# Mutating a minibinder against an SMI1/KNR4 family protein

Target, an SMI1/KNR4 family protein from Bacillota: MSISFEYSFKPTNTEKIREFELKYNIVLPEDYKKFLLESNGGKPNIRRFQTADEIHTSSLMLLFPLSAEKEPNLVNIYKEFNMEGLIHSDFLAIGADPMENKICICIKGNNIGSIYYWSLDMEEFNEDEYVPSYKYMSLVAKNFNDFINGLFVPED

Starting minibinder, 67 residues: QSKKQEILARYRERTDELREVAANNPEEVIDELRRRLNKIDPDSDEYFALAYKLSRIIDYVAVVLER

Backbone model:
Amino acid sequence: MSISFEYSFKPTNTEKIREFELKYNIVLPEDYKKFLLESNGGKPNIRRFQTADEIHTSSLMLLFPLSAEKEPNLVNIYKEFNMEGLIHSDFLAIGADPMENKICICIKGNNIGSIYYWSLDMEEFNEDEYVPSYKYMSLVAKNFNDFINGLFVPED
Amino acid sequence: QSKKQEILARYRERTDELREVAANNPEEVIDELRRRLNKIDPDSDEYFALAYKLSRIIDYVAVVLER
């Protein structure tokens, strides 16, 4: 199933993606990079998803563009979450739901390419020694393509 | 540490604003935002900001009502 967008962003290219990867010393999963080249983020028309354990259902409100004049975008998201140590370093937030919880892709560790739902609103940030973890990361799909193909329309 | 708290406060504030709108006749807010969008240049920063806000309200209401 091809994805259609209510709106999307100015196209990116392989040079800009490579610059992002080199600047932050990361390697993006290949199916996600192909998506960014086809559509530099956007709001999908069909956008409901459920976590694999069936506990969370939400809406993929936006897939972040690589970079843009406007926020949110992948560069600013990486700076706010990864560089500040709020998100576990295995993950990159690539989209958001309406509650500002994040849809994340695994960029390191044993599950590279897997898609997770990060319940940011449940995190226990009030502790002095907060250490990012997998505690509030819920698996959605084994890879980005499966995530996109699994999006559905909410029932009335 | 203080930077972390500033980031987290911003995301909490965004969610609290959404809850407040959803509690105060979201259908009227949705209609008003659609009317405003019809008068704004679709290529403008103003259009994007309002369109994003409208989308958040619609999706939030859909998620809450479904649960």
């Amino acid at each position: 199933m091809s994805i259609s967008f209510e709106y999307s962003f100015k196209p990116t290219n392989t040079e800009k993606i490579r610059e992002f990867e080199l600047k932050y010393n990361i390697v993006l999963p290949e199916d996600y990079k192909k998506f960014l080249l086809e559509s530099n983020g956007g709001k999908p028309n069909i956008r409901r998803f459920q976590t694999a354990d069936e506990i969370h259902t939400s809406s993929l409100m936006l897939l972040f563009p690589l970079s843009a004049e406007k926020e949110p975008n992948l560069v600013n998201i990486y700076k706010e979450f990864n560089m500040e140590g709020l998100i576990h370093s295995d993950f990159l937030a690539i989209g958001a739901d309406p509650m500002e919880n994040k849809i994340c892709i695994c960029i390191k560790g044993n599950n590279i390419g897997s898609i997770y739902y990060w319940s940011l609103d449940m995190e226990e940030f009030n502790e002095d020694e907060y250490v990012p973890s997998y505690k509030y990361m819920s698996l959605v799909a084994k890879n980005f393509n499966d995530f996109i193909n699994g999006l559905f329309v909410p029932e009335d | 540490q203080s930077k972390k708290q500033e980031i987290l406060a911003r995301y909490r504030e965004r969610t609290d604003e959404l809850r407040e709108v959803a509690a105060n006749n979201p259908e009227e807010v949705i209609d008003e935002l659609r009317r405003r969008l019809n008068k704004i240049d679709p290529d403008s920063d103003e259009y994007f900001a309002l369109a994003y806000k409208l989308s958040r309200i619609i999706d939030y209401v859909a998620v809450v009502l479904e649960r």

The binder meets the target with two helices. Helix 1 lies across a site where the target's nonpolar Phe81, Leu86 and Phe125 mix with acidic Glu80, Glu84 and Glu100. Helix 3 covers target Tyr7, Met61 and Leu62, and reaches basic Lys43, Arg47, Arg48 and Lys70. Both helices touch the target loop carrying Pro98 and Met99.

All structures and binding outcomes here are computed, not measured. Each step mutates the current lead, initially the starting design.

## 1. R10T

Consider R10T, in helix 1: predicted affinity stays about level with the current lead's. Binder Arg10 forms a salt bridge with target Glu80, whereas the short, neutral threonine makes no lasting contact. The bridge therefore looks dispensable, though removing it gains nothing and the lead is unchanged.

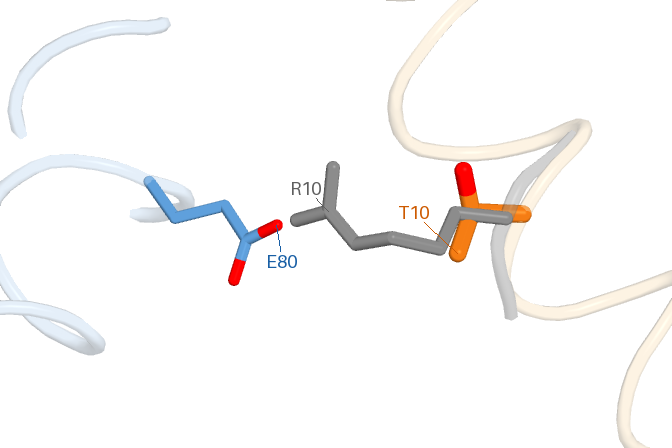
R10T beside target Glu80, with the old side chain gray, the new one orange and the target residue blue. Here and below, any dashes link polar atoms that lie close in one sampled model; a bond that most other predictions lack is treated as absent in the text.

## 2. L8I, R14Q, L18K

This step models L8I, R14Q and L18K in helix 1, which together appear to impair binding and are dropped. In the lead, Leu8 rests against target Leu86 and Phe125, Arg14 pairs with target Glu100, and Leu18 touches target Pro98. The mutant cannot be placed reliably, so its contacts are unknown. Losing a charge pair and bringing lysine near a nonpolar proline are plausible costs, but the effects cannot be separated.

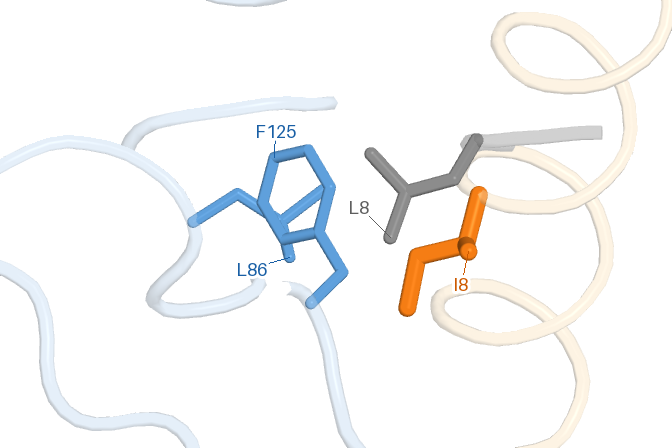
L8I with target Leu86 and Phe125.

## 3. K3D, T15N, Y60F

K3D, T15N and Y60F: probably a neutral change in predicted binding, so the lead stands. Binder Lys3 lies against target Glu84, and Asp3 puts a like charge there. Asn15 keeps threonine's hydrogen bond to the backbone of target Met99 and adds packing against that residue. In helix 3, Phe60 retains tyrosine's contact with target Met99 and also reaches Pro98. Extra packing may offset the repulsion, or each effect may be small.

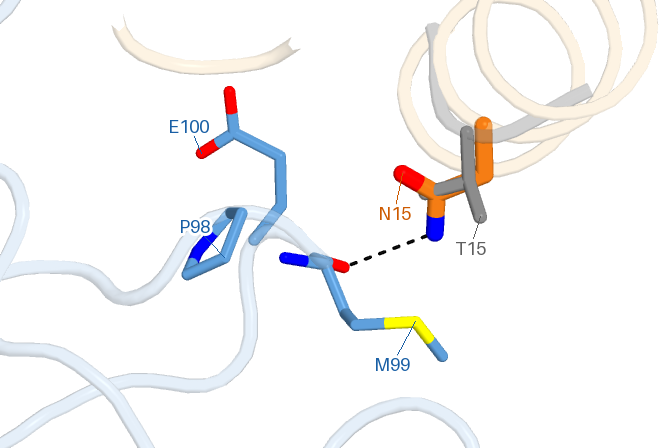
T15N with target Pro98, Met99 and Glu100.

## 4. I7Y, F48L, Y52F

With I7Y, F48L and Y52F, modelled association deteriorates sharply, and none is kept. The lead's Ile7 fits against target Glu80, Glu84 and Leu86. On helix 3, Phe48 meets target Tyr7, Phe9 and Lys70, while Tyr52 covers target Met61 and Leu62. No dependable complex emerges for the mutant. Crowding at position 7, loss of the ring at 48 or loss of the hydroxyl at 52 could each contribute.

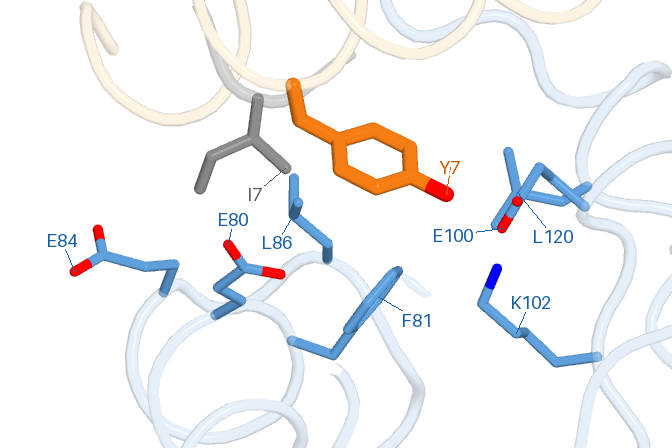
I7Y among target residues including Glu80, Phe81, Glu84 and Leu86.

## 5. D59I, R67I

Take D59I and R67I: computed affinity is essentially neither raised nor lowered, and the lead remains. Asp59, in helix 3, forms a salt bridge with target Arg47 and a hydrogen bond with target Ser59; Ile59 instead touches target Met122. The binder's terminal Arg67 bonds to the backbone of target Thr57, while Ile67 finds no steady partner.

The binder also shifts, separating its Arg14 from target Glu100 as a salt-bridge partner and its Phe48 from target Tyr7 and Phe9. A level outcome can thus conceal a rearranged interface.

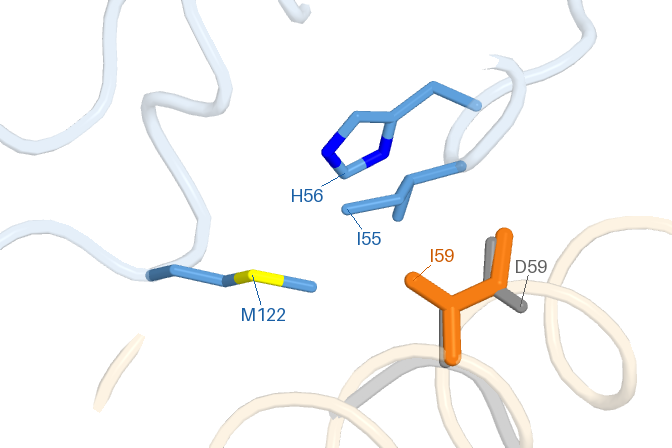
D59I, with the old binder laid onto the new pose, near target Ile55, His56 and Met122.

## 6. R10H, Y52K

Modelled together, R10H and Y52K appear to weaken binding and are set aside. They replace the arginine paired with target Glu80 and the ring lying on target Met61 and Leu62. The mutant's placement is uncertain. Since step 1 tolerates losing Arg10, suspicion falls more on Y52K, which offers a charge to a nonpolar patch, although histidine may have its own cost.

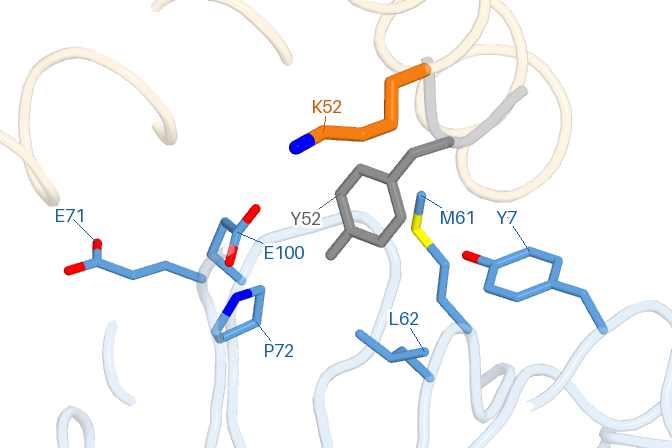
Y52K amid target residues including Tyr7, Met61 and Leu62.

## 7. I7D, A62M

I7D and A62M: predicted to give a much worse binder, and not carried forward. Binder Ile7 sits against target Glu80, Glu84 and Leu86, while Ala62 in helix 3 only grazes target Arg48. There is no trustworthy model of the new contacts. Aspartate would presumably give up nonpolar packing and be repelled by the glutamates, though the larger Met62 may also interfere.

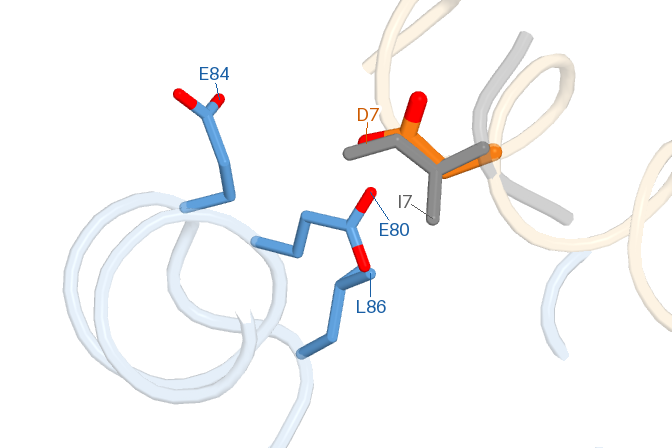
I7D with target Glu80, Glu84 and Leu86.

## 8. K4S

With K4S, early in helix 1, predicted association seems to hold. Lysine lies along target Glu84 and Leu86. Serine keeps the Leu86 contact and hydrogen-bonds to the Glu84 backbone, suggesting that neither length nor positive charge is essential here. The lead keeps Lys4.

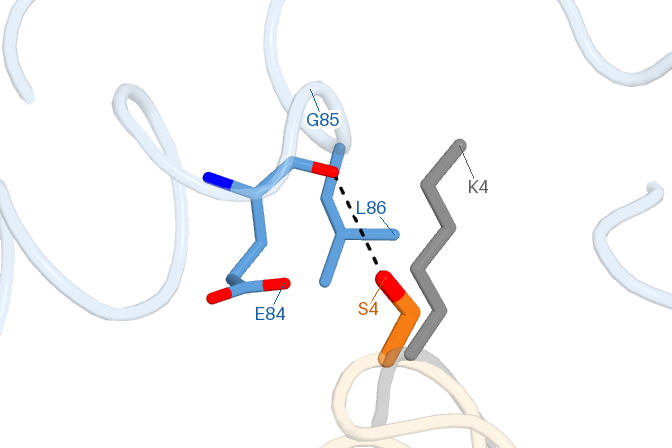
K4S with target Glu84, Gly85 and Leu86.

## 9. Q1M, K4Y, R67Q

Consider Q1M, K4Y and R67Q: expected affinity falls below that of the current lead, which stays. Binder Gln1 only brushes target Asp128, Lys4 contacts target Glu84 and Leu86, and Arg67 bonds to the target's Thr57 backbone. The mutant's binding geometry is unresolved. A bulky ring may fit position 4 less well than lysine or serine, but no variant isolates it.

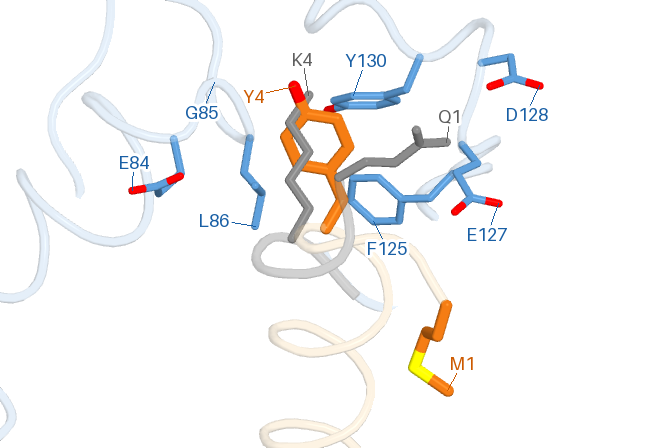
K4Y and Q1M near target residues including Glu84, Leu86 and Asp128.

## 10. L8F, D59Y, E66S

Here the model carries L8F, D59Y and E66S, which appear to impair binding; the set is discarded. Phe8 keeps leucine's contacts with target Leu86 and Phe125 and adds Leu120 and Tyr130. Tyr59 lies against target Ser59, Met61 and Pro98, but lacks aspartate's salt bridge to Arg47 and hydrogen bond to Ser59. Ser66, late in helix 3, gives up the bridge to target Arg48.

Binder Ser55 and Arg56 also lose packing against target Lys43 and Met61, respectively. The added aromatic surface apparently fails to repay these losses.

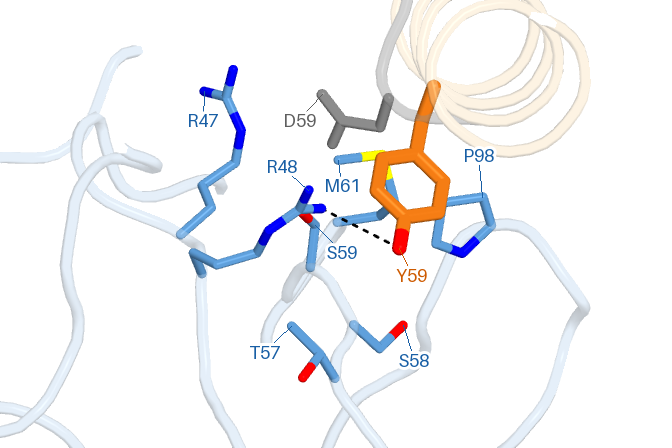
D59Y with target residues including Arg47, Ser59, Met61 and Pro98.

## 11. L8V, Y11F

L8V and Y11F: probably neutral for computed binding, and not adopted. The smaller Val8 keeps target Phe125 but loses Leu86. Binder Tyr11 hydrogen-bonds to target Glu80 and touches Phe81 and Glu100; Phe11, lacking the hydroxyl, settles against target Glu100, Leu120 and Asp121. Binder Val63 also gains contact with target Arg48. The new packing may compensate for what is lost.

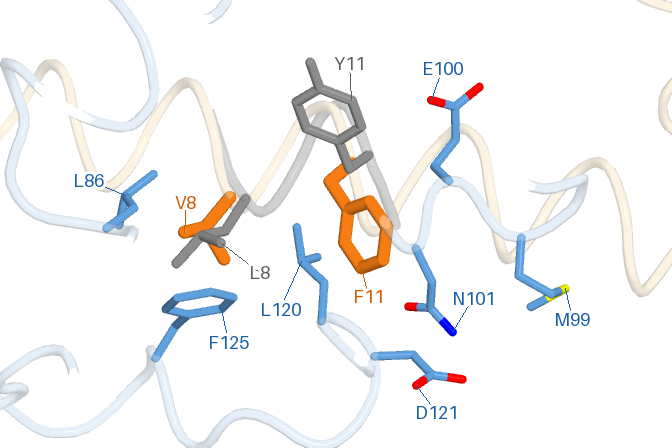
Y11F and L8V with target residues including Leu86, Glu100, Leu120, Asp121 and Phe125.

## 12. D43G

With D43G, modelled association improves, and this variant becomes the current lead. Position 43 lies in the loop before helix 3, where neither aspartate nor glycine steadily touches the target. Elsewhere, binder Ser55 loses contact with target Met61, so the contacts do not explain the gain. Glycine might let the loop turn more comfortably.

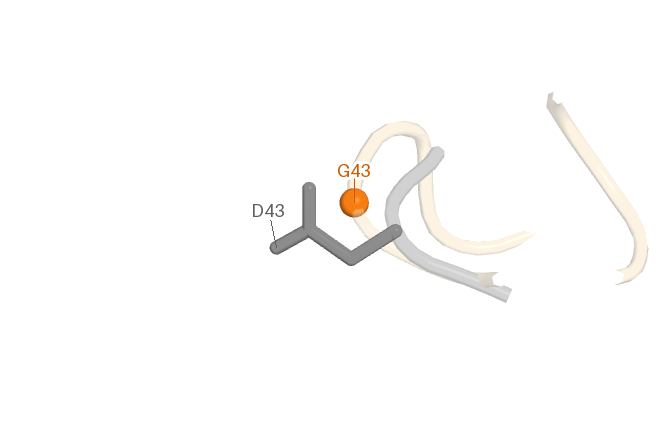
D43G, with the old binder laid onto the new pose and no target residue close enough to draw.

## 13. I7H, Y11D

Take I7H and Y11D: predicted affinity drops far below the current lead's, and both are rejected. Binder Ile7 and Tyr11, a helical turn apart, together cover target Glu80, Phe81, Glu84, Leu86 and Glu100. The mutant has no convincing docked arrangement. Polar replacements probably strip away nonpolar cover, and Asp11 would face acidic neighbors, unlike the phenylalanine tolerated in step 11.

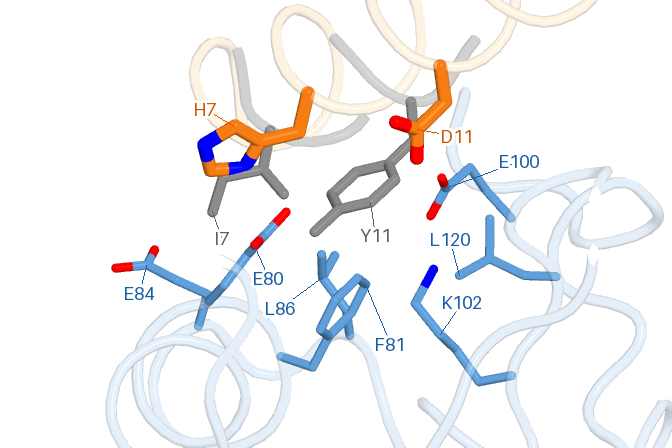
Y11D and I7H with target residues including Glu80, Phe81, Glu84, Leu86 and Glu100.

## 14. L8H, R56E

This step models L8H and R56E, which appear to impair binding severely; the lead is retained. Its Leu8 contacts target Leu86 and Phe125. Its Arg56, in helix 3, rests on target Pro98, hydrogen-bonds to that backbone and pairs with target Glu100. The new contacts cannot be established. Glutamate cannot donate that hydrogen bond and would likely repel Glu100, while histidine may suit the nonpolar patch poorly.

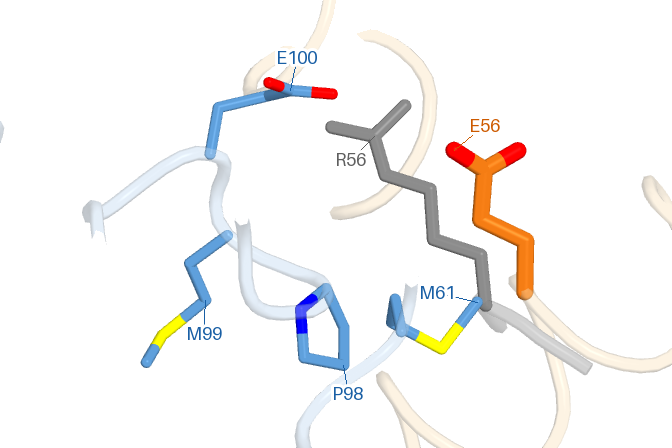
R56E with target Met61, Pro98, Met99 and Glu100.

## 15. V63I, E66S

V63I and E66S: probably a better binder by prediction, and both join D43G in the lead. Near the end of helix 3, Ile63 touches target Ser58 as valine does. Ser66 forfeits the salt bridge to target Arg48, and binder Arg56 loses its bridge to target Glu100.

These contacts offer no clear explanation, though the larger isoleucine may fit more snugly. E66S also occurs in the unfavorable step 10, so the accompanying mutations seem to matter.

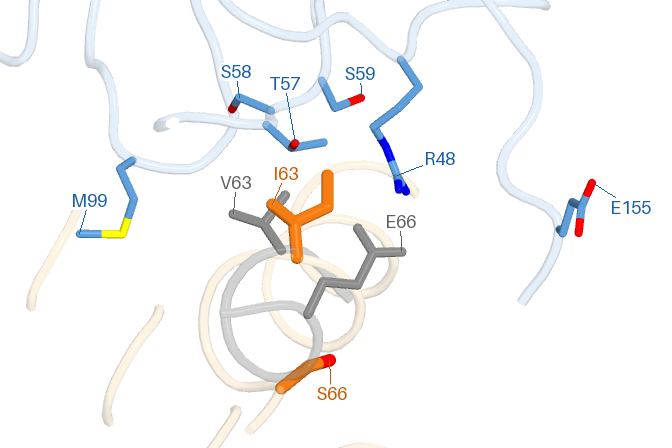
V63I and E66S with target residues including Arg48, Thr57 and Ser58.

## 16. Q1Y, R10K, L18V

With Q1Y, R10K and L18V, computed association improves, and all three are kept. Tyr1, like glutamine, only skims target Glu127. Lys10 preserves arginine's salt bridge to target Glu80 and adds one to Glu71. Val18 meets target Met99, where leucine meets Pro98.

Binder Tyr11 also gains packing against target Glu80 and Leu120, and binder Arg19 against target Met99. Helix 1 seems better seated, though no single mutation can take the credit.

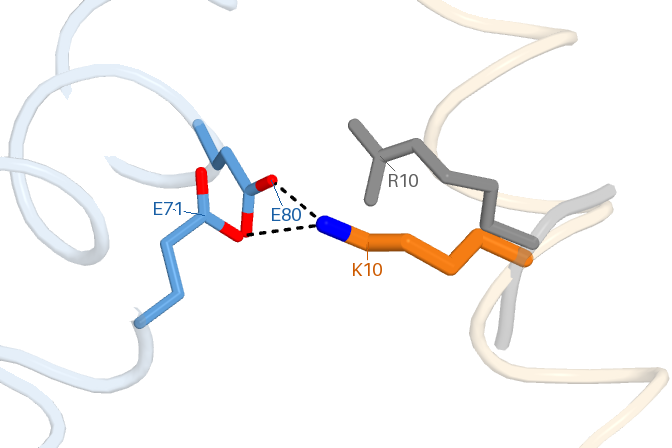
R10K with target Glu71 and Glu80.

## The resulting design

The best design carries Q1Y, R10K, L18V, D43G, V63I and E66S. It is predicted to bind far better than the start, and its interface is modelled with confidence.

Final sequence: YSKKQEILAKYRERTDEVREVAANNPEEVIDELRRRLNKIDPGSDEYFALAYKLSRIIDYVAIVLSR

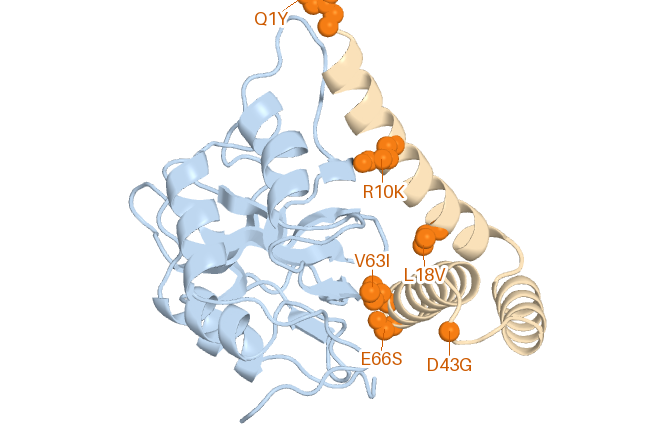
The whole final complex, target pale blue and binder pale orange, with side chains that differ from the start as orange spheres.

## What this target wants from a binder

On helix 1, the predictions favor a nonpolar center: Ile7 and Leu8 against target Leu86, with an aromatic ring at position 11. Around it, Lys10 complements target Glu71 and Glu80, while Thr15 and Val18 engage target Met99. Serine at 4 and threonine at 10 are tolerated.

On helix 3, they favor keeping aromatic Phe48 on target Tyr7, Tyr52 on target Met61 and Leu62, and a ring at 60 by target Pro98 and Met99. Binder Arg56 bonds to the target's Pro98 backbone, Asp59 pairs with target Arg47, and Ile63 covers target Ser58. Glycine is preferred at loop position 43, and a salt bridge from position 66 appears unnecessary.

The predictions disfavor designs with polar or bulky replacements for Ile7, acids at 11 or 56 near target Glu100, or lysine at 18 or 52. These warnings come from combined mutations, so each individual penalty remains an inference.